Student: The target is the carboxypeptidase regulatory-like domain-containing protein of Lacipirellula parvula: MKNLICKAPARRRTATWLIASGMLLGCGDGHPPLAPVSGVVTFGGKPVETGTIAFHQPGGRSAAGALGPGGAYKLTTFEAGDGALLGTHKVVIDAVRVSGGPPPAKSFADEIKQSQMPQTSAGPTVQRLVPENYASQTSTPLEAEVKSEDNVINFHLKK

The starting design is an 84-residue minibinder: DPHYYYYFSRREARRYYRGELYDEFGPEKVFYSERLMDLFMDWLEEEYGNEDGEIVLSEDEIEELFELLIRVFRYRARYYFYLQ

Predicted starting complex, target first:
Amino acid sequence: MKNLICKAPARRRTATWLIASGMLLGCGDGHPPLAPVSGVVTFGGKPVETGTIAFHQPGGRSAAGALGPGGAYKLTTFEAGDGALLGTHKVVIDAVRVSGGPPPAKSFADEIKQSQMPQTSAGPTVQRLVPENYASQTSTPLEAEVKSEDNVINFHLKK
Amino acid sequence: DPHYYYYFSRREARRYYRGELYDEFGPEKVFYSERLMDLFMDWLEEEYGNEDGEIVLSEDEIEELFELLIRVFRYRARYYFYLQ
């Protein structure tokens, strides 16, 4: 949806101020140090190939990523794949499989169209793949330390 | 009324809208759907890009696009939130 008003007389302003203001609250003029974090997640020896993983730290912005093929994940905090803040994090894993919904669209225009369609009478089926205690900061037993290097951190979840 | 326009690179716009989604949904759901963010950025460049490759948005458009993005993300959260 192009807006002809966007080309009308207007004051020019860079988005850098918006991003800088939002990013720098509580953190000087730059990002706090981040380090790349990736790894794999298994449960009962099998890869956990769907769901999310998140690293939480008091006083810091959380990092998260999606679980994919082979149980692989890569964390994002601010920009795709930039990792997590240094230090010790609580780790949550919310692994579910969803079935029965429409397939992903190939463009955002099509996603908009799908989001406007009437819901079917049948909702998706949600299957929890790992114990629920891993999915909450208050109950998770998982911790990880992010060091100033490329971090490969694997999680082998247990019943 | 004078209109203010914000000029984003793709990276700046992605960072902005990711931050807004993070505040709305929390980190687990936003980062899970990087594919949908890629589609949104491609679409945003196509619909609002200028000849210099900048994404040009008014203050009202920034908010309207966020509301649109929320609707699409909530739709996927209902059916496909955990898919790439």

Where does it sit?

Tutor: Its second and third helices meet the target helix carrying F108, E111 and I112, plus nearby strands and loops. Its first helix lies by target R61, F78 and E79. Every structure and binding effect here is computed, not measured. The starting design is our reference until a variant outranks it.

Student: In the binder's second helix, F31 rests on target A64 and T76, and Y32 on G51 and T52. Do F31W and Y32D raise predicted binding?

Tutor: They don't; it is about flat. W31 lies along target A64, G65 and A66, while D32 has no steady partner. Gains and losses may cancel.

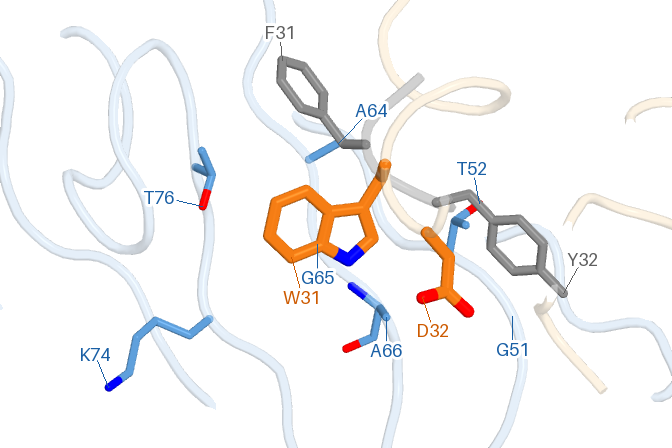
F31W and Y32D near target T52 and A64, with old side chains gray, new ones orange and target residues blue. Throughout, dashed lines are the polar contacts of just the one model drawn; the text counts only contacts that most of the models share.

Student: Binder E12 grazes target I19, P27 touches S62, and E28 contacts T52 and A54 and hydrogen-bonds to H56. Are E12D, P27Y and E28K predicted to be enhancing, neutral or detrimental?

Tutor: Detrimental. Y27 reaches target R61 and S62, but D12 and K28 hold nothing. The binder shifts and its Y22 loses a hydrogen bond to the S62 backbone, which may contribute.

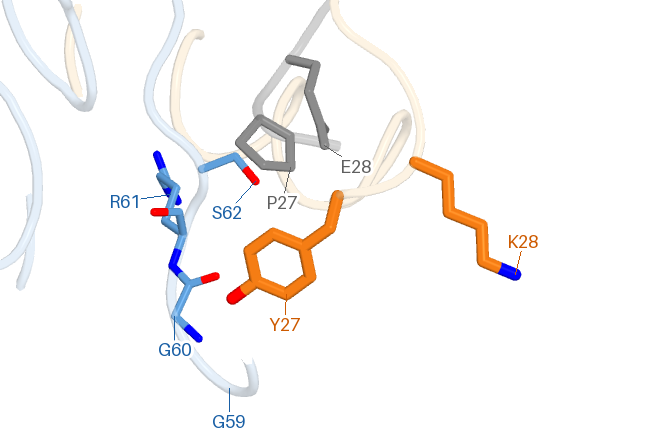
P27Y and E28K near target R61 and S62, with the old binder laid onto the new pose.

Student: Binder L36 and L39 both touch target F108, while R76 forms a salt bridge with E111 and hydrogen bonds with Q114 and the P102 and P103 backbone. Should L36E, L39Y and R76V be avoided?

Tutor: Yes, predicted binding drops sharply, and no reliable placement emerges. Putting a charge beside F108 and removing arginine's polar bonds are both plausible causes.

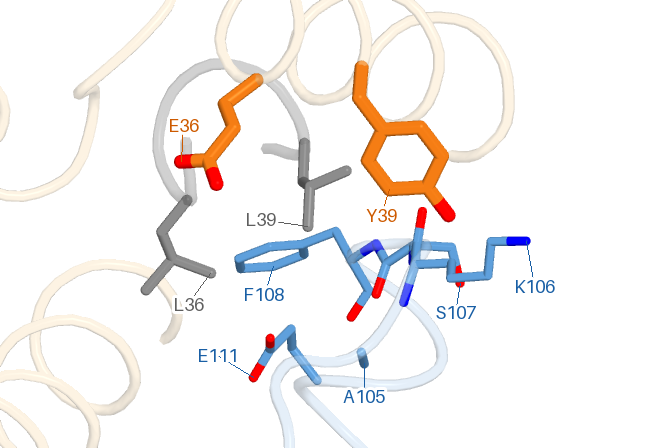
L36E and L39Y around target F108 and E111, laid onto the earlier pose.

Student: Binder W43 and L69 also touch target F108. R78 and Y79 hydrogen-bond to Q119, and Y79 covers G101, P102 and P124. Should W43R, L69I, R78M and Y79L bind worse than the reference?

Tutor: Yes, far worse by prediction, with no dependable pose. Trading a large nonpolar ring for a charge beside F108 is suspect, but the Q119 partners go too.

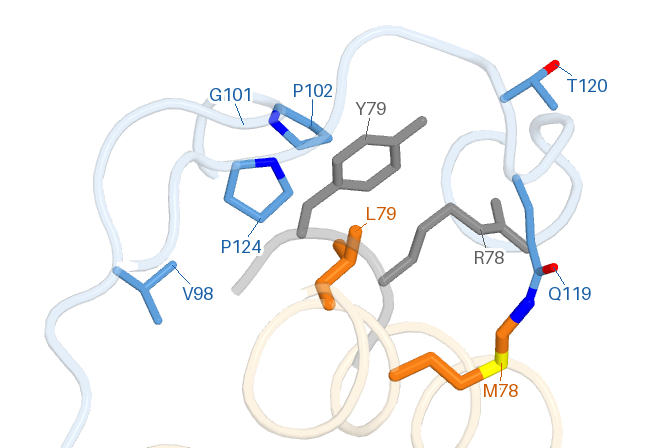
R78M and Y79L near target P102, Q119 and P124.

Student: Binder Y5 brushes target R11, E47 has no steady partner, and Y75 leans on Q114 and S115. Do Y5I, E47K and Y75G raise predicted binding?

Tutor: They don't; they lower it. I5 and G75 only skim the target, K47 stays free, and binder R35 loses its salt bridge to E111. Glycine probably leaves a gap and loosens the third helix.

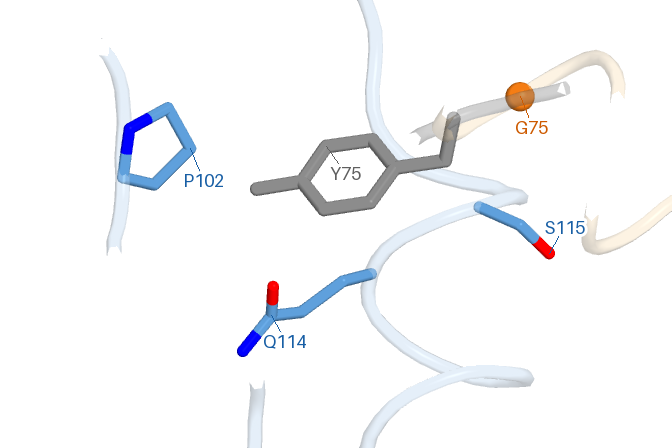
Y75G beside target Q114 and S115.

Student: In that third helix, L68 sits against target F108 and I112, and R71 grazes S115 and Q116. How would you classify the predicted effect of L68F and R71Y?

Tutor: Strongly detrimental. Both keep their neighbours, but the binder shifts, parting its W43 from target I112 and its R35 from E111. A rigid ring may fit poorly at 68, though the contacts hardly explain so large a drop.

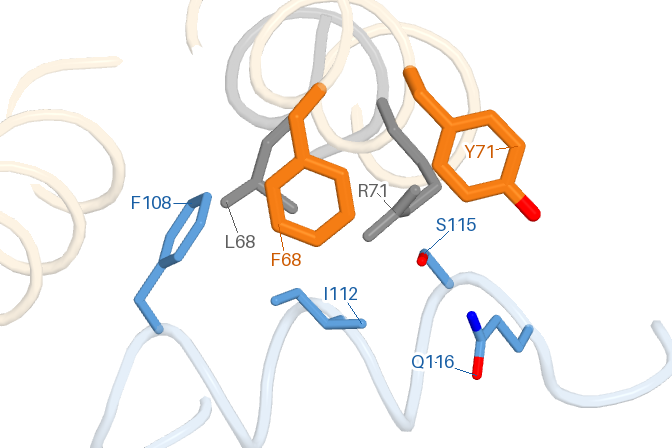
L68F and R71Y beside target F108, I112, S115 and Q116.

Student: Binder E61 has no steady partner, R71 is peripheral, and Y79 spans target P102, P124 and Q119. Should E61R, R71L and Y79R be avoided?

Tutor: Yes, predicted binding drops. The first two add no contacts, and R79 keeps only target P102. A charged side chain may suit this proline-rich surface poorly.

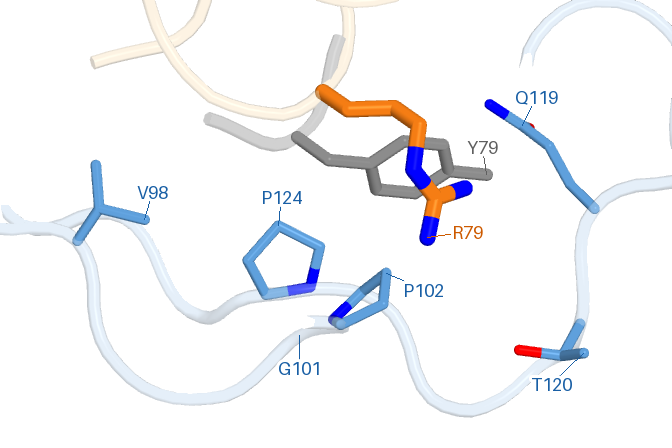
Y79R near target P102, Q119 and P124.

Student: Binder R15, in the first helix, lies against target F78 and pairs with E79, while R78 bonds to Q119. Would you expect R15L and R78L to bind worse than the reference?

Tutor: Yes, much worse, and the predicted placement becomes uncertain. Leucine offers neither charge nor side-chain hydrogen bonds, so either loss could matter.

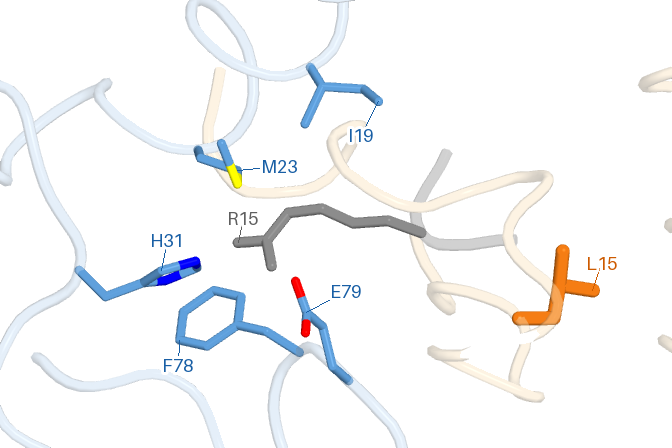
R15L near target F78 and E79, laid onto the earlier pose.

Student: Binder G19 skims target R61, Y32 touches G51 and T52, and R35 bonds to E111 and the A105 backbone. Do G19R, Y32K and R35D improve predicted binding?

Tutor: No, they lower it. R19 reaches target F78 and K32 keeps T52, but D35 holds nothing. An acid near E111 is probably unwelcome, and binder R76 also loses hydrogen bonds.

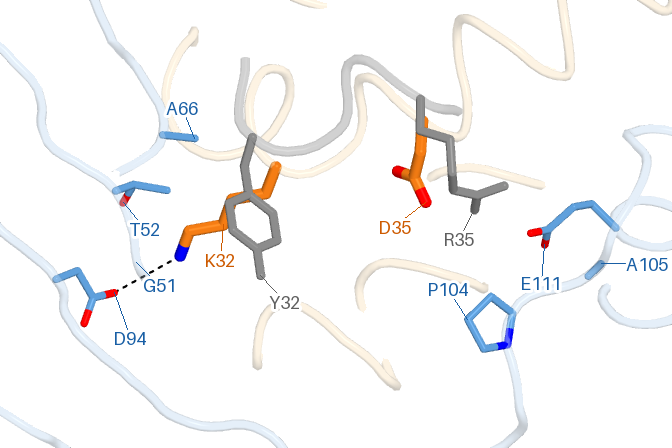
Y32K and R35D near target T52, A105 and E111.

Student: Binder E12 is marginal, L68 touches target F108 and I112, and Y80 rests on P102 and bonds to its backbone. What is the predicted effect of E12L, L68R and Y80W?

Tutor: Neutral. L12 and W80 have no steady partners, while R68 keeps both of leucine's. Its flexible stem perhaps adapts where phenylalanine's ring cannot. Binder R78 loses its Q119 bond, so that bond seems dispensable.

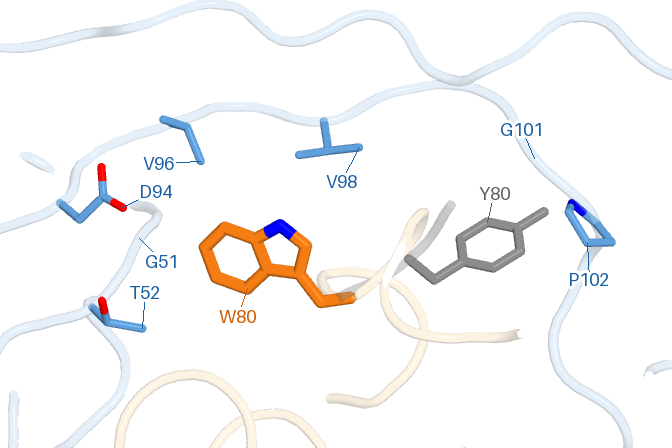
Y80W near target V98 and P102.

Student: Binder R11 pairs with target E79, E12 grazes I19, and R35 bonds to A105 and E111. Should R11Y, E12K and R35F be avoided?

Tutor: Yes, predicted binding falls steeply, leaving no trustworthy pose. Aromatic rings cannot replace salt bridges to the target's glutamates, which is the likely trouble.

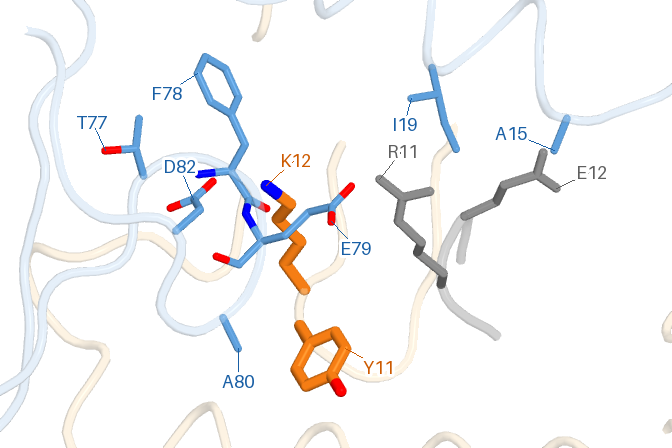
R11Y and E12K near target I19 and E79, laid onto the earlier pose.

Student: Binder Y32 rests on target G51 and T52, and Y79 on G101, P102 and P124, with its bond to Q119. Should Y32R and Y79P bind worse than the reference?

Tutor: No, they are predicted to bind better, and this variant becomes the reference. R32 keeps target T52 and gains a salt bridge and backbone hydrogen bond with D94. P79 meets V98 and P124, and binder Y80 settles onto V96 and V98. Charge pairing and a closer nonpolar fit could both help.

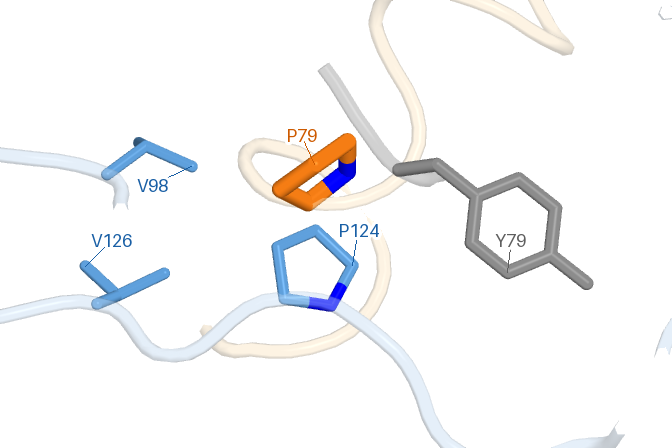
Y79P near target V98 and P124, with the old binder laid onto the new pose.

Student: Now binder E12 brushes target M23, E28 contacts T52, A54 and H56, and F31 covers A64, G65 and T76. Do E12Q, E28A and F31A raise predicted binding?

Tutor: They do, giving a new reference. Q12 is free, A28 makes only light contact, and A31 still meets target A64 and G65. Smaller side chains may let the binder reseat: its R11, R15 and R18 gain contacts along target T77 to E79. Evidently the H56 bond is not essential.

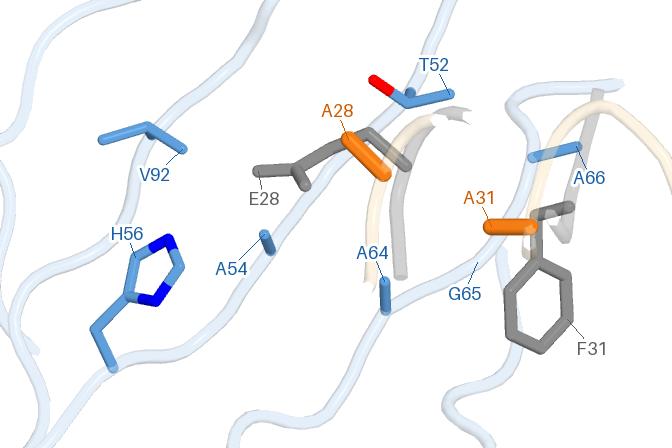
E28A and F31A facing target T52, H56, A64 and G65.

Student: Binder E59 has no steady partner, and P79 touches target V98 and P124. How do E59Y and P79A rate in the predictions?

Tutor: Neutral, so neither is kept. Y59 bonds to the target's T14 backbone and touches A15 and L18, while A79 loosens its hold. These may offset each other, or the added contacts may be worth little.

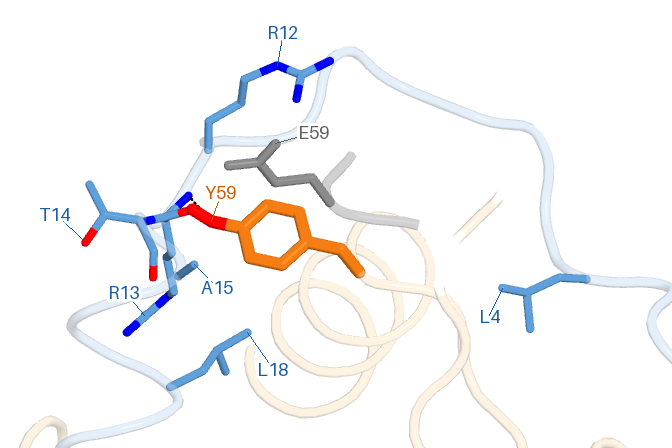
E59Y beside target T14, A15 and L18.

Student: Binder Q12 is free, R15 holds target F78 and E79, R35 bonds to the A105 backbone, and Y80 covers V96 and V98. Should Q12V, R15N, R35S and Y80R be avoided?

Tutor: Yes, predicted binding drops heavily, with no credible placement. Short polar residues probably cannot match the arginines' reach, and R80 would bring charge to the valines. The causes cannot be separated.

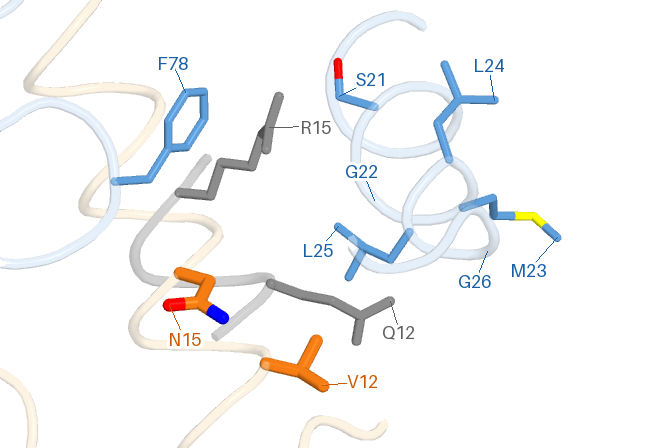
Q12V and R15N near target M23 and F78.

Student: Binder Y4, in a loop, has no steady partner, and G19 skims target R61. Would you expect Y4D and G19D to bind worse than the reference?

Tutor: No, the prediction is about the same, and the reference stays. D4 grazes target R11 and D19 forms a salt bridge with R61. Binder R18 also comes near R61, so repulsion may offset the gain.

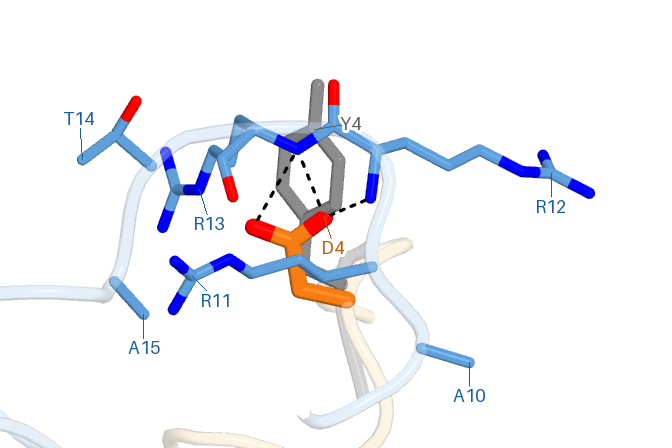
Y4D near target R11 and R13.

Student: Binder D1, N50 and A77 have no steady partners, and G19 still skims target R61. Do D1S, G19D, N50M and A77M raise predicted binding?

Tutor: They do, and all are carried forward. D19 again pairs with target R61, with binder R18 nearby, and Y75 gains a hydrogen bond to Q114. The other changed residues make no steady contact. Since G19D brings no gain alongside Y4D, its salt bridge alone doesn't explain this.

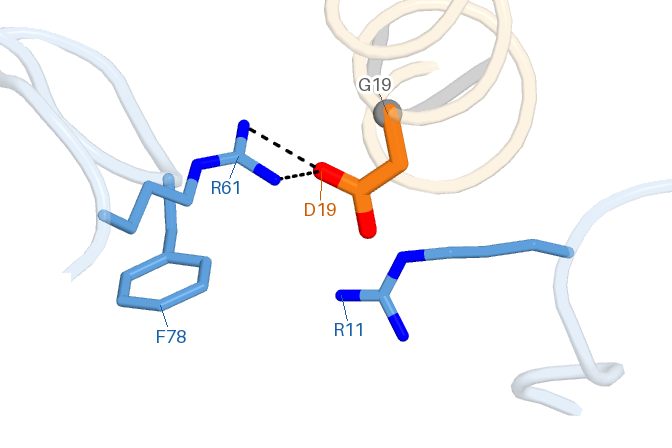
G19D near target R61 and F78.

Student: Binder R32 touches target G51 and T52 and bonds to the D94 backbone, while I70 and R71 are free. Are R32K, I70R and R71Y predicted to help, do nothing or harm?

Tutor: They are neutral, so the reference stands. K32 keeps only target T52, R70 is free, and Y71 bonds to the S115 backbone, perhaps compensating. That tolerance of R71Y points toward L68F in the earlier drop, though the background differs.

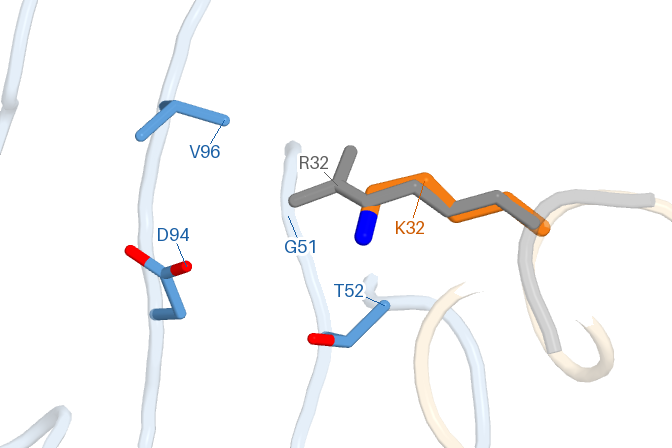
R32K near target T52 and D94.

Student: Which design is best overall?

Tutor: The one carrying D1S, E12Q, G19D, E28A, F31A, Y32R, N50M, A77M and Y79P. Its interface is confidently modelled, and it is predicted to bind far better than the start: SPHYYYYFSRRQARRYYRDELYDEFGPAKVARSERLMDLFMDWLEEEYGMEDGEIVLSEDEIEELFELLIRVFRYRMRPYFYLQ

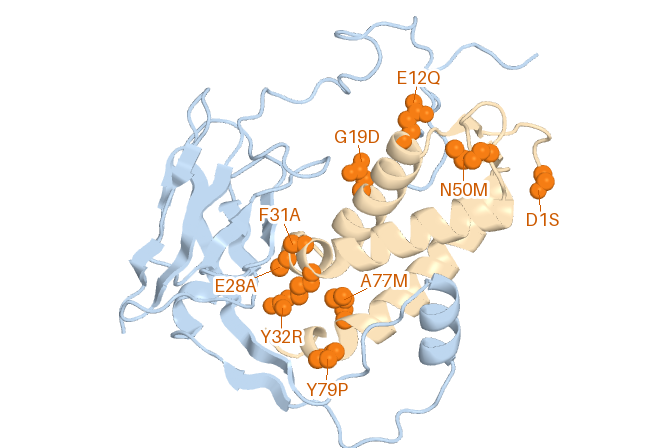
The final complex, with the target pale blue, the binder pale orange and side chains that differ from the start as orange spheres.

Student: What does this target want from a binder?

Tutor: The predictions favor nonpolar binder residues L36, L39, F40, W43, L68, L69 and V72 around target F108 and I112. Arginines flank that patch: R11 and R15 at target E79, R35 at the A105 backbone, and R76 at E111. Every variant replacing one of these arginines fares worse, though always with other changes.

They also favor small residues at binder 28 and 31, arginine or lysine at 32 by target T52, and tyrosine at 75 against Q114 and S115. Proline or alanine at 79 and tyrosine at 80 suit the target's V96, V98 and P124 surface, and aspartate at 19 complements R61. Since the changes come in groups, the things to avoid are inferences: charge at binder 36 or 43, an acid at 35, phenylalanine at 68, glycine at 75 and arginine at 79.